The binder covers a mixed surface on the protein component of ribonuclease P from Candidatus Kaiserbacteria: the largely hydrophobic face of a β-sheet, a neighboring helix rich in arginine and lysine, and the loops around them. The structures and outcomes here all come from a computer model, so they are predictions of binding and have not been measured.

Target sequence: MTRDVRLKRADVAAFGRPSKRFHGALFSLSVAPLPPVRQWAYACIVSKRVAGKATHRNRIKRRCREAARRSLKEFPPQKPAALVFRAKEAAGEATFADIDADVRALVDKIARTGYNLSQ

The starting design is a 92-residue minibinder: QETIQINVEDLIDEDEDVDADRAFELAKREIKKRLSKVKKGEKIYLVLFVNADDFGSKEKLKKFLKKLMKFVKKLEKEYGGKLKVYIFLINQ

Predicted starting complex, target first:
Amino acid sequence: MTRDVRLKRADVAAFGRPSKRFHGALFSLSVAPLPPVRQWAYACIVSKRVAGKATHRNRIKRRCREAARRSLKEFPPQKPAALVFRAKEAAGEATFADIDADVRALVDKIARTGYNLSQ
Amino acid sequence: QETIQINVEDLIDEDEDVDADRAFELAKREIKKRLSKVKKGEKIYLVLFVNADDFGSKEKLKKFLKKLMKFVKKLEKEYGGKLKVYIFLINQ
């Protein structure tokens, strides 16, 4: 028996549908377990429907990730997780302040509920 | 312990037709670059985010993942248990 150092197919599909999603006005947030890592990992997905120009999509991604970084500094992970933000169409016209507020509210929501990812 | 996060979509020029081979070479190069900066002997967790939509087809995505998983398996073996890799495949 080989030792378990291979890629786990479950880890590859950890954000497969149907994952639990939390919804804000501008983003949805999917959360998956990330053991045994003791820090948050996060990504932001912005489709062409949200913003047609690549530079605009990258700006939204950068703003989302920065807002997540700032918000997550306040909540050391008890159960570290991978967080995937998906921009809704409304995010294409949002200000940075709107993005920051929506991301912060989503992060606060997962922190307050004490989400249980062991399922 | 060191945690490395790589968003593969950040390596792909969205205005380019990028095939699976090119995407793999970009990912491989970035993984090696990031690993070279970690102190020898340090335990490493490598977290890779892969956006399925970047590939345009299921066939291109499968080809990319096959190459990536083969490469990562080789790396984990070379690191003797000091490297653990997690790949998160993201769908819309």

Each mutant is built on the best design so far and compared with it. Substitutions are always in the binder.

We begin with F49H. Binder Phe49, on strand 2, lies against Ala41, Tyr42, Ala43, Ala82 and Val84 on the target's sheet. Predicted binding is much weaker, and the model cannot place the mutant with confidence. Histidine keeps a ring, but a smaller, more polar one that probably suits this greasy patch poorly.

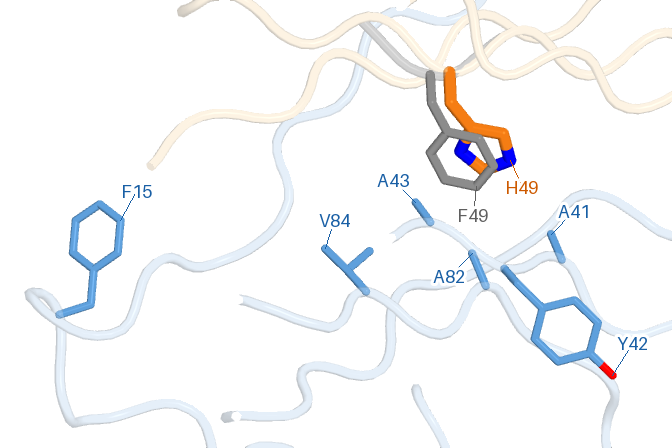
F49H near target Ala41, Ala43, Ala82 and Val84, with the old side chain gray, the new one orange and target residues blue. Only one of the repeated predictions is pictured each time, with dashes for its possible hydrogen bonds; a bond that most other predictions lack is treated as absent in the text.

I87V trims a methyl group from an isoleucine on strand 3 that touches target Val12. The substitution is predicted to be harmless, though it brings no gain and is not kept. Valine still meets Val12 and also reaches target Leu7, so either branched hydrophobic residue seems to serve.

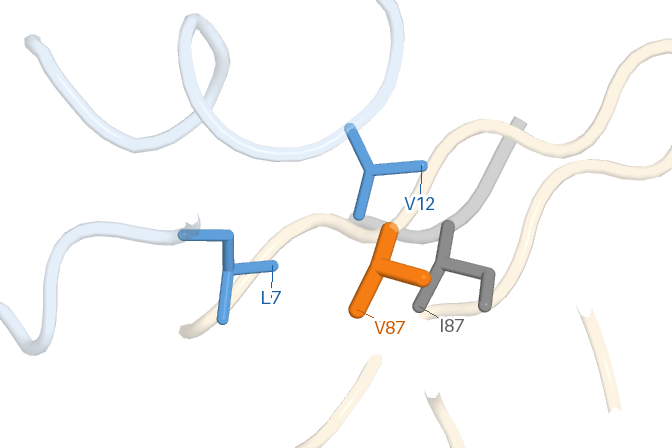
I87V with target Leu7 and Val12.

F49R puts a long, charged side chain where the phenyl ring meets the target's sheet. This mutant comes out far behind in the prediction, with no reliable docking arrangement. Burying a charge among alanines and a valine is likely to be costly.

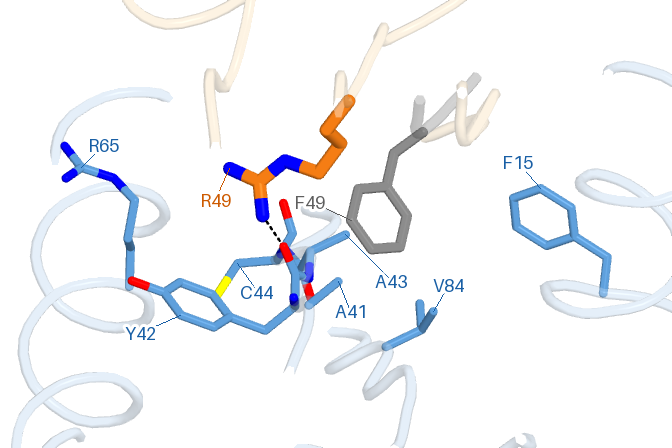
F49R amid target Phe15, Ala41, Ala43, Arg65 and Val84.

F49L offers the same patch an aliphatic side chain in place of the aromatic one. The modelled interaction gets much weaker. Leu49 only grazes target Tyr42 and Ala43. Elsewhere, binder Asp15 gains a salt bridge to target Arg57, while binder Glu14 loses its bridge to target Lys61. Hydrophobicity alone is apparently not enough, and leucine probably lacks the reach and flat face to cover the patch.

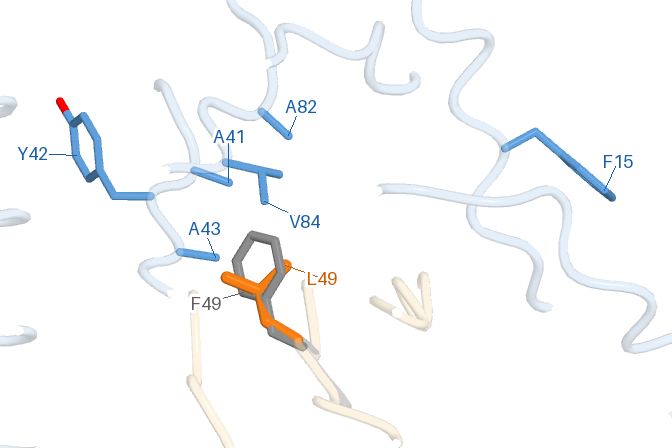
F49L beside target Tyr42, Ala43, Ala82 and Val84.

K77R exchanges positive residues on helix 3, where the lysine has no lasting contact with the target. Predicted binding is essentially unchanged, so lysine stays. Arginine finds no partner either. Backbone hydrogen bonds appear from binder Ile87 to target Asp11 and from binder Asn91 to target Phe15, without a net benefit.

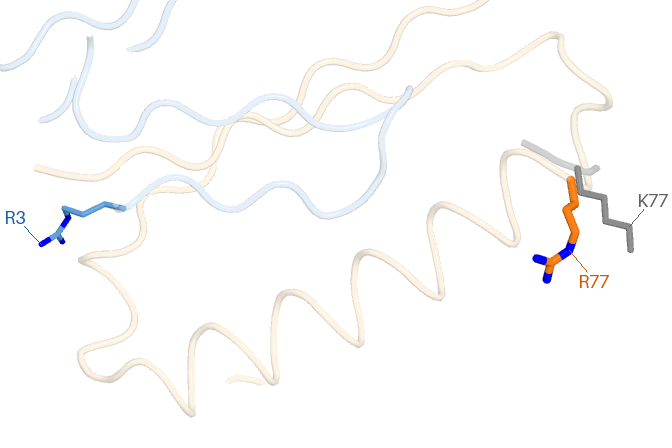
K77R shown with target Arg3.

Q5K alters strand 1, where the glutamine rests against target Ala41 and hydrogen-bonds to the backbone of Tyr42. The mutant is expected to be a weaker binder. Lys5 keeps the Ala41 contact but bonds instead to target Gln39 and the backbone of Trp40. Adding positive charge near an already basic surface may be the problem.

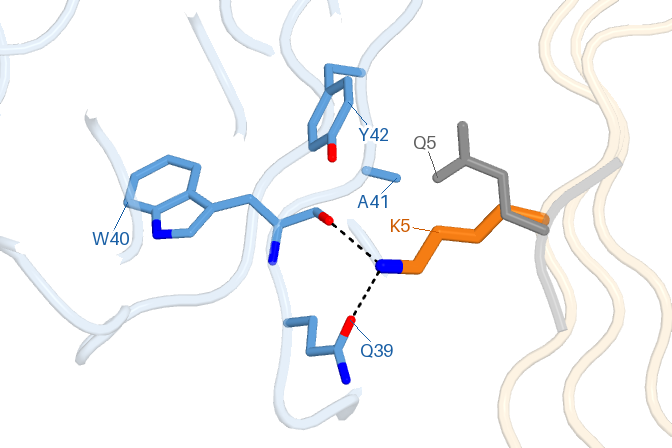
Q5K alongside target Gln39, Trp40, Ala41 and Tyr42.

F49M, I87L and Q92E come together. Phe49 covers the sheet patch, Ile87 touches target Val12, and the terminal Gln92 brushes target Ile45, Ser47 and Arg86. The combination is predicted to be harmful. Met49 only skims the patch, Leu87 moves over to target Leu7, and Glu92 lightly meets target Arg21 and Arg86. Binder Asn7 gains a hydrogen bond to the target's Tyr42 backbone. Losing the ring is a plausible cause, but the effects cannot be separated.

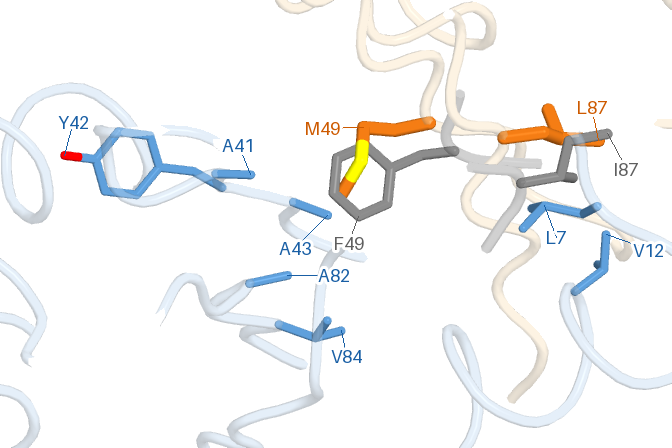
F49M and I87L with target Leu7, Val12, Tyr42, Ala43 and Ala82.

V47T swaps a methyl for a hydroxyl on strand 2, where the valine makes only light contact with target Leu34 and Ala41. Predicted binding is weaker. Thr47 actually sits more firmly against Ala41, so the contacts do not explain the loss. A polar group may be unwelcome in these nonpolar surroundings.

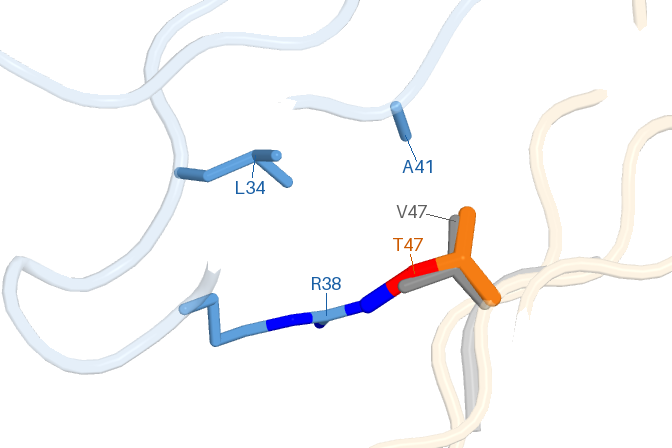
V47T near target Leu34, Arg38 and Ala41.

The next mutant combines E9M, M69W and N91D. Glu9 on helix 1 forms a salt bridge with target Lys61, Met69 on helix 3 touches target Leu7, and the backbone of Asn91 hydrogen-bonds to target Arg86. It comes out level in the prediction and is set aside. The binder settles differently, with Met9 against target Ala43 and Ile45, Trp69 still on Leu7, and Asp91 scarcely reaching Arg86. Binder Asp13 picks up target Lys61, but binder Glu14 loses its salt bridges and Phe49 leaves target Val84. The gains and losses may simply cancel.

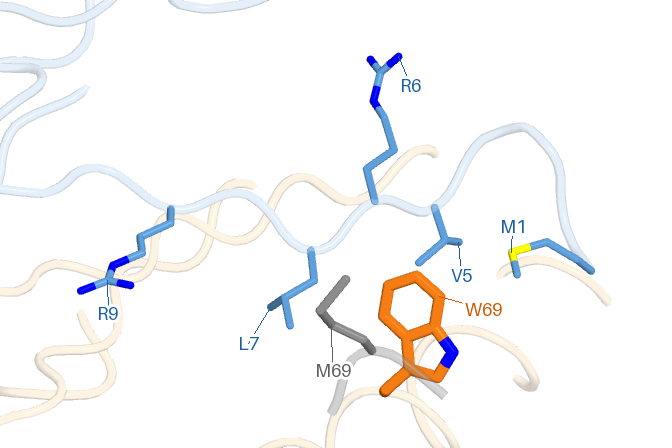
M69W with target Val5, Arg6, Leu7 and Arg9.

F49Y, Y86T and N91Y change the ring on the sheet patch, a strand 3 tyrosine lying against target Pro35, and the asparagine whose backbone binds target Arg86. The modelled interaction becomes far weaker. Thr86 and Tyr91 preserve their predecessors' contacts. Tyr49 keeps target Ala41 and Ala43 and hydrogen-bonds to the Tyr42 backbone, but loses Ala82 and Val84. Binder Gln5 also gains a bond to the target's Trp40 backbone. The new hydroxyl may draw the ring off part of the patch, although the other substitutions could contribute.

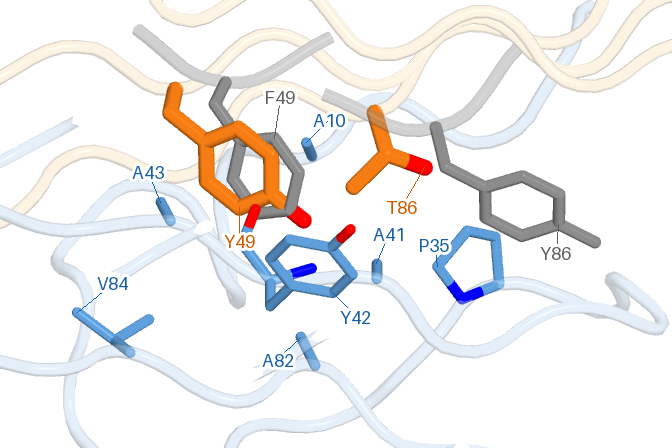
F49Y and Y86T with target Pro35, Ala41, Tyr42, Ala43 and Val84.

F49I, G81Y and Y86M replace the aromatic residues on the sheet patch and on target Pro35, along with a loop glycine that has no regular target contact. This is expected to be a much weaker binder, and its placement is uncertain. The result fits the earlier Phe49 replacements, though losing a loop glycine could also strain the binder's fold.

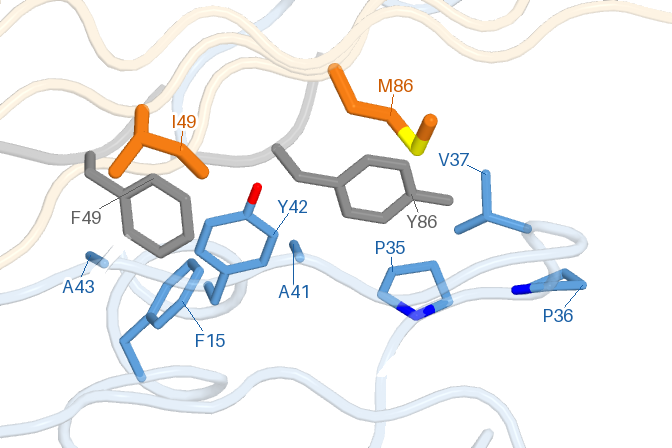
F49I and Y86M among target Phe15, Pro35, Val37, Ala41 and Ala43.

F49Y appears again, now with E76I and I87M. Besides Phe49 on the sheet, this affects Glu76, which grazes target Arg6 from helix 3, and Ile87, which touches target Val12. Predicted binding is far weaker, and no trustworthy complex emerges. Both Tyr49 mutants fare badly, which casts suspicion on the hydroxyl without isolating it.

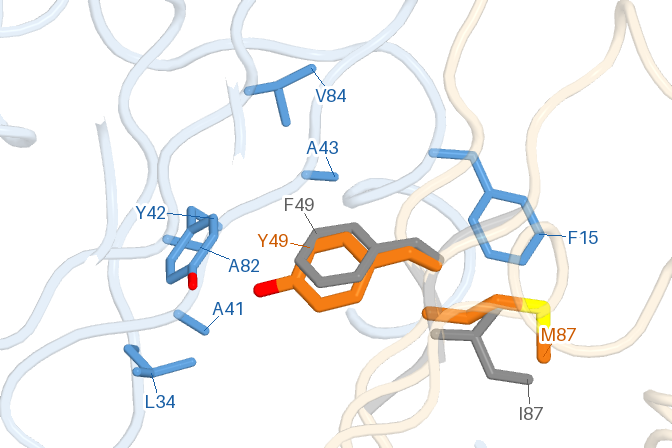
F49Y and I87M near target Phe15, Leu34, Ala41, Ala82 and Val84.

N51R, M69R and F88S involve Asn51 against target Ile45, Met69 against target Leu7, and Phe88, which sits on strand 3 among target Phe15, Leu34 and Ala82. Together they are predicted to be very harmful, leaving the model unsure where the binder goes. Each puts a charged or small polar group opposite hydrophobic residues, so any of them could be responsible.

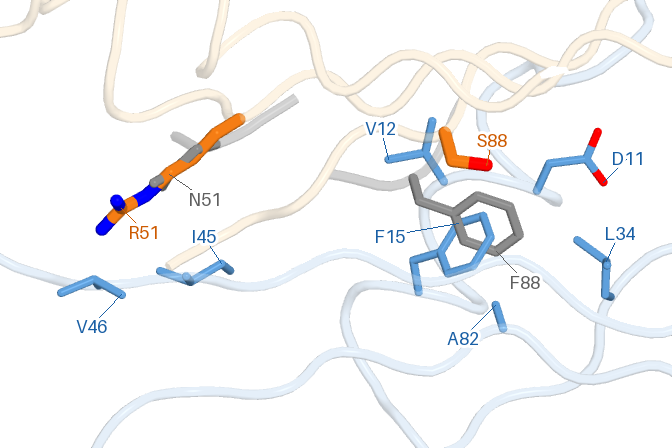
F88S and N51R with target Phe15, Leu34, Ile45 and Ala82.

Next are Q5E, E9N and K84D. Gln5 contacts target Ala41 and the Tyr42 backbone, Glu9 pairs with target Lys61, and Lys84 on strand 3 makes no sustained contact. The modelled interaction is about as strong as before, and the starting design remains the best so far. In a somewhat shifted arrangement, Glu5 trades its Tyr42 bond for a salt bridge to target Arg38, Asn9 touches target Ile45 and hydrogen-bonds to Lys61, and Asp84 stays free. Binder Asp10 takes over the charge pairing with Lys61, while binder Ile90 loses Ile45. Again this looks like an even trade.

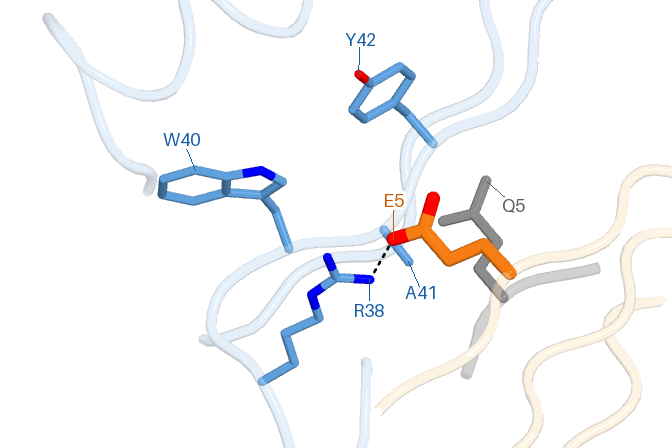
Q5E beside target Arg38, Trp40, Ala41 and Tyr42.

N91E acts alone on the asparagine near the binder's C-terminus, whose backbone bonds to target Arg86. Predicted binding is stronger, and this becomes the best design so far. Glu91 keeps that bond and adds a salt bridge to target Arg6 and a backbone hydrogen bond with target Asp4. Binder Asp10 also gains target Lys61, and binder Lys73 meets target Ala10. A long acidic side chain seems well suited to these basic surroundings.

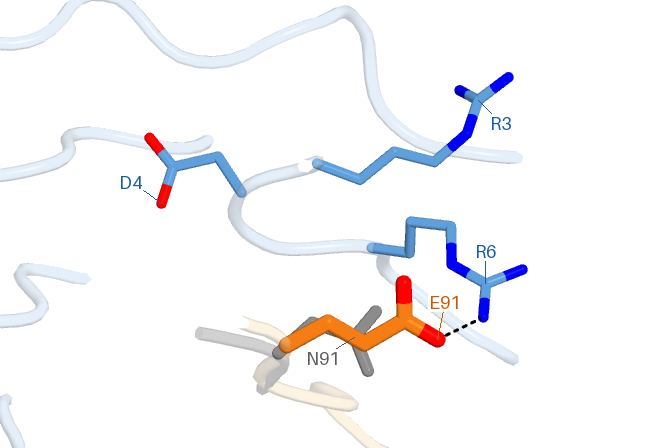
N91E with target Arg3, Asp4 and Arg6.

On that background come N7D, N51A and K62E. Asn7 on strand 1 brushes target Tyr42, Ala43 and Arg65, Asn51 rests on target Ile45, and Lys62 on helix 3 has no stable partner on the target. The mutant comes out ahead in the prediction, and all three substitutions are carried forward. Asp7 forms a salt bridge with Arg65, Ala51 only just reaches Ile45, and Glu62 remains unengaged. Binder Thr3 gains hydrogen bonds to target Val37 and Arg38, while a few nonpolar contacts lapse, including that of Phe49 with target Tyr42. The new bridge and greater negative charge are plausible reasons, but no substitution is tested alone.

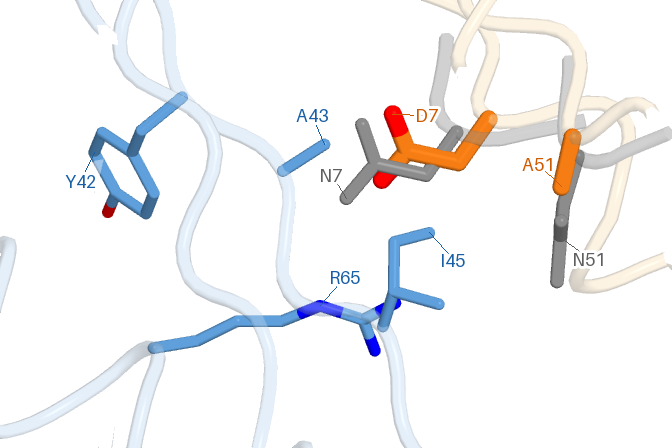
N7D and N51A with target Tyr42, Ala43, Ile45 and Arg65.

V72F, K73H and E76K all lie on helix 3. In the best design so far, Val72 touches target Ala10, Lys73 has no persistent contact, and Glu76 grazes target Arg9 and Ala10. The modelled interaction gets weaker, so these are dropped. The binder moves, and none of the new residues holds on to the target. The bulkier phenylalanine or the charge reversal near the target's basic N-terminus could be at fault.

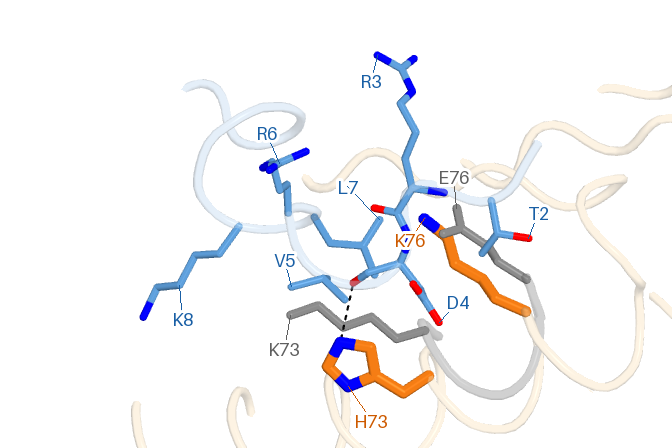
E76K and K73H near target Arg3, Arg6, Leu7 and Lys8.

E9Q, E14G and K58E follow. Glu9 now touches target Ile45 and pairs with Lys61 and Arg65. Glu14, in a loop, pairs with target Arg57 and Lys61 and bonds through its backbone to Lys48. Lys58 on helix 3 is not engaged. This mutant is expected to be a stronger binder and becomes the best design so far. Gln9 keeps Ile45 and hydrogen-bonds to Lys61 and the backbone of target Val46. Gly14 makes only faint contact and Glu58 none that lasts, but binder Asp13 now bridges to Arg57 and Lys61, and binder Ala51 closes onto Ile45. Glycine may free the loop so that Asp13 can take over, though the credit cannot be divided.

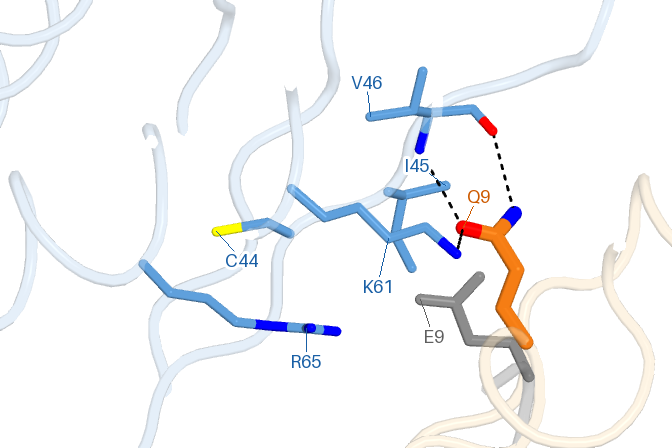
E9Q with target Ile45, Val46, Lys61 and Arg65.

Q5W, D7Y and E91F introduce aromatic rings at polar sites. Gln5 bonds to the backbone of target Tyr42, Asp7 pairs with target Arg65, and the Glu91 backbone bonds to target Arg86. Predicted binding falls sharply, with no dependable bound arrangement, and the mutant is discarded. Removing acids and crowding these sites with rings could both contribute.

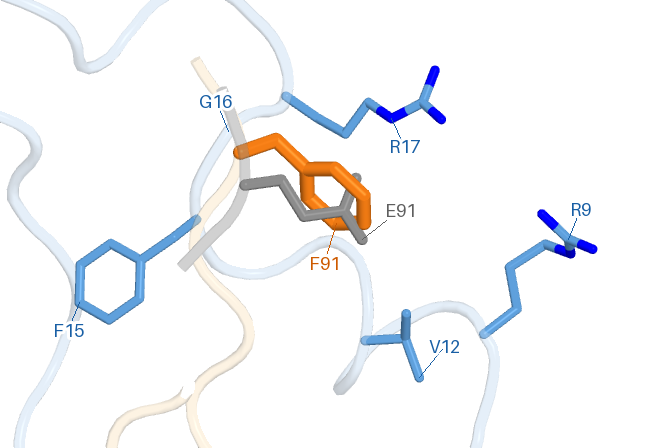
E91F near target Arg9, Val12, Phe15 and Arg17.

The best design overall carries N7D, E9Q, E14G, N51A, K58E, K62E and N91E. It is predicted to bind much more strongly than the starting design, with a confidently modelled interface.

Final sequence: QETIQIDVQDLIDGDEDVDADRAFELAKREIKKRLSKVKKGEKIYLVLFVAADDFGSEEKLEKFLKKLMKFVKKLEKEYGGKLKVYIFLIEQ

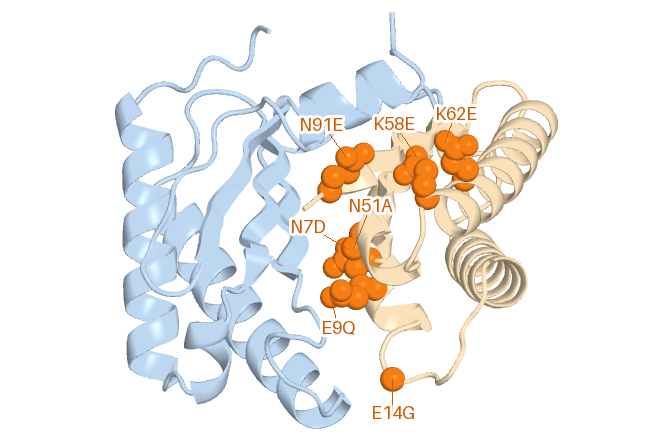
The final complex, with the target pale blue, the binder pale orange and side chains that differ from the start as orange spheres.

For this target, the predictions favor a hydrophobic center bordered by acidic and hydrogen-bonding groups. The clearest preference is for binder Phe49 over target Ala41, Ala43, Ala82 and Val84, since every mutant replacing it falls behind. Around it, binder Phe88 covers target Phe15, Leu34 and Ala82, Ile90 meets Ile45 and Val84, Tyr45 and Tyr86 lie on Val37 and Pro35, and Leu65 and Met69 hold Leu7. These supporting positions are less thoroughly tested.

At the border, the predictions favor aspartates at binder positions 7, 10 and 13 facing target Arg57, Lys61 and Arg65, glutamines at 5 and 9 to reach the target's backbone, and glutamate at 91, although its bridge to target Arg6 does not persist in the final model. Placement appears to matter, because the best design does without the acids at 9 and 14. The predictions argue against polar or smaller residues in the hydrophobic center, added positive charge facing the target, and loading the polar border with bulky rings.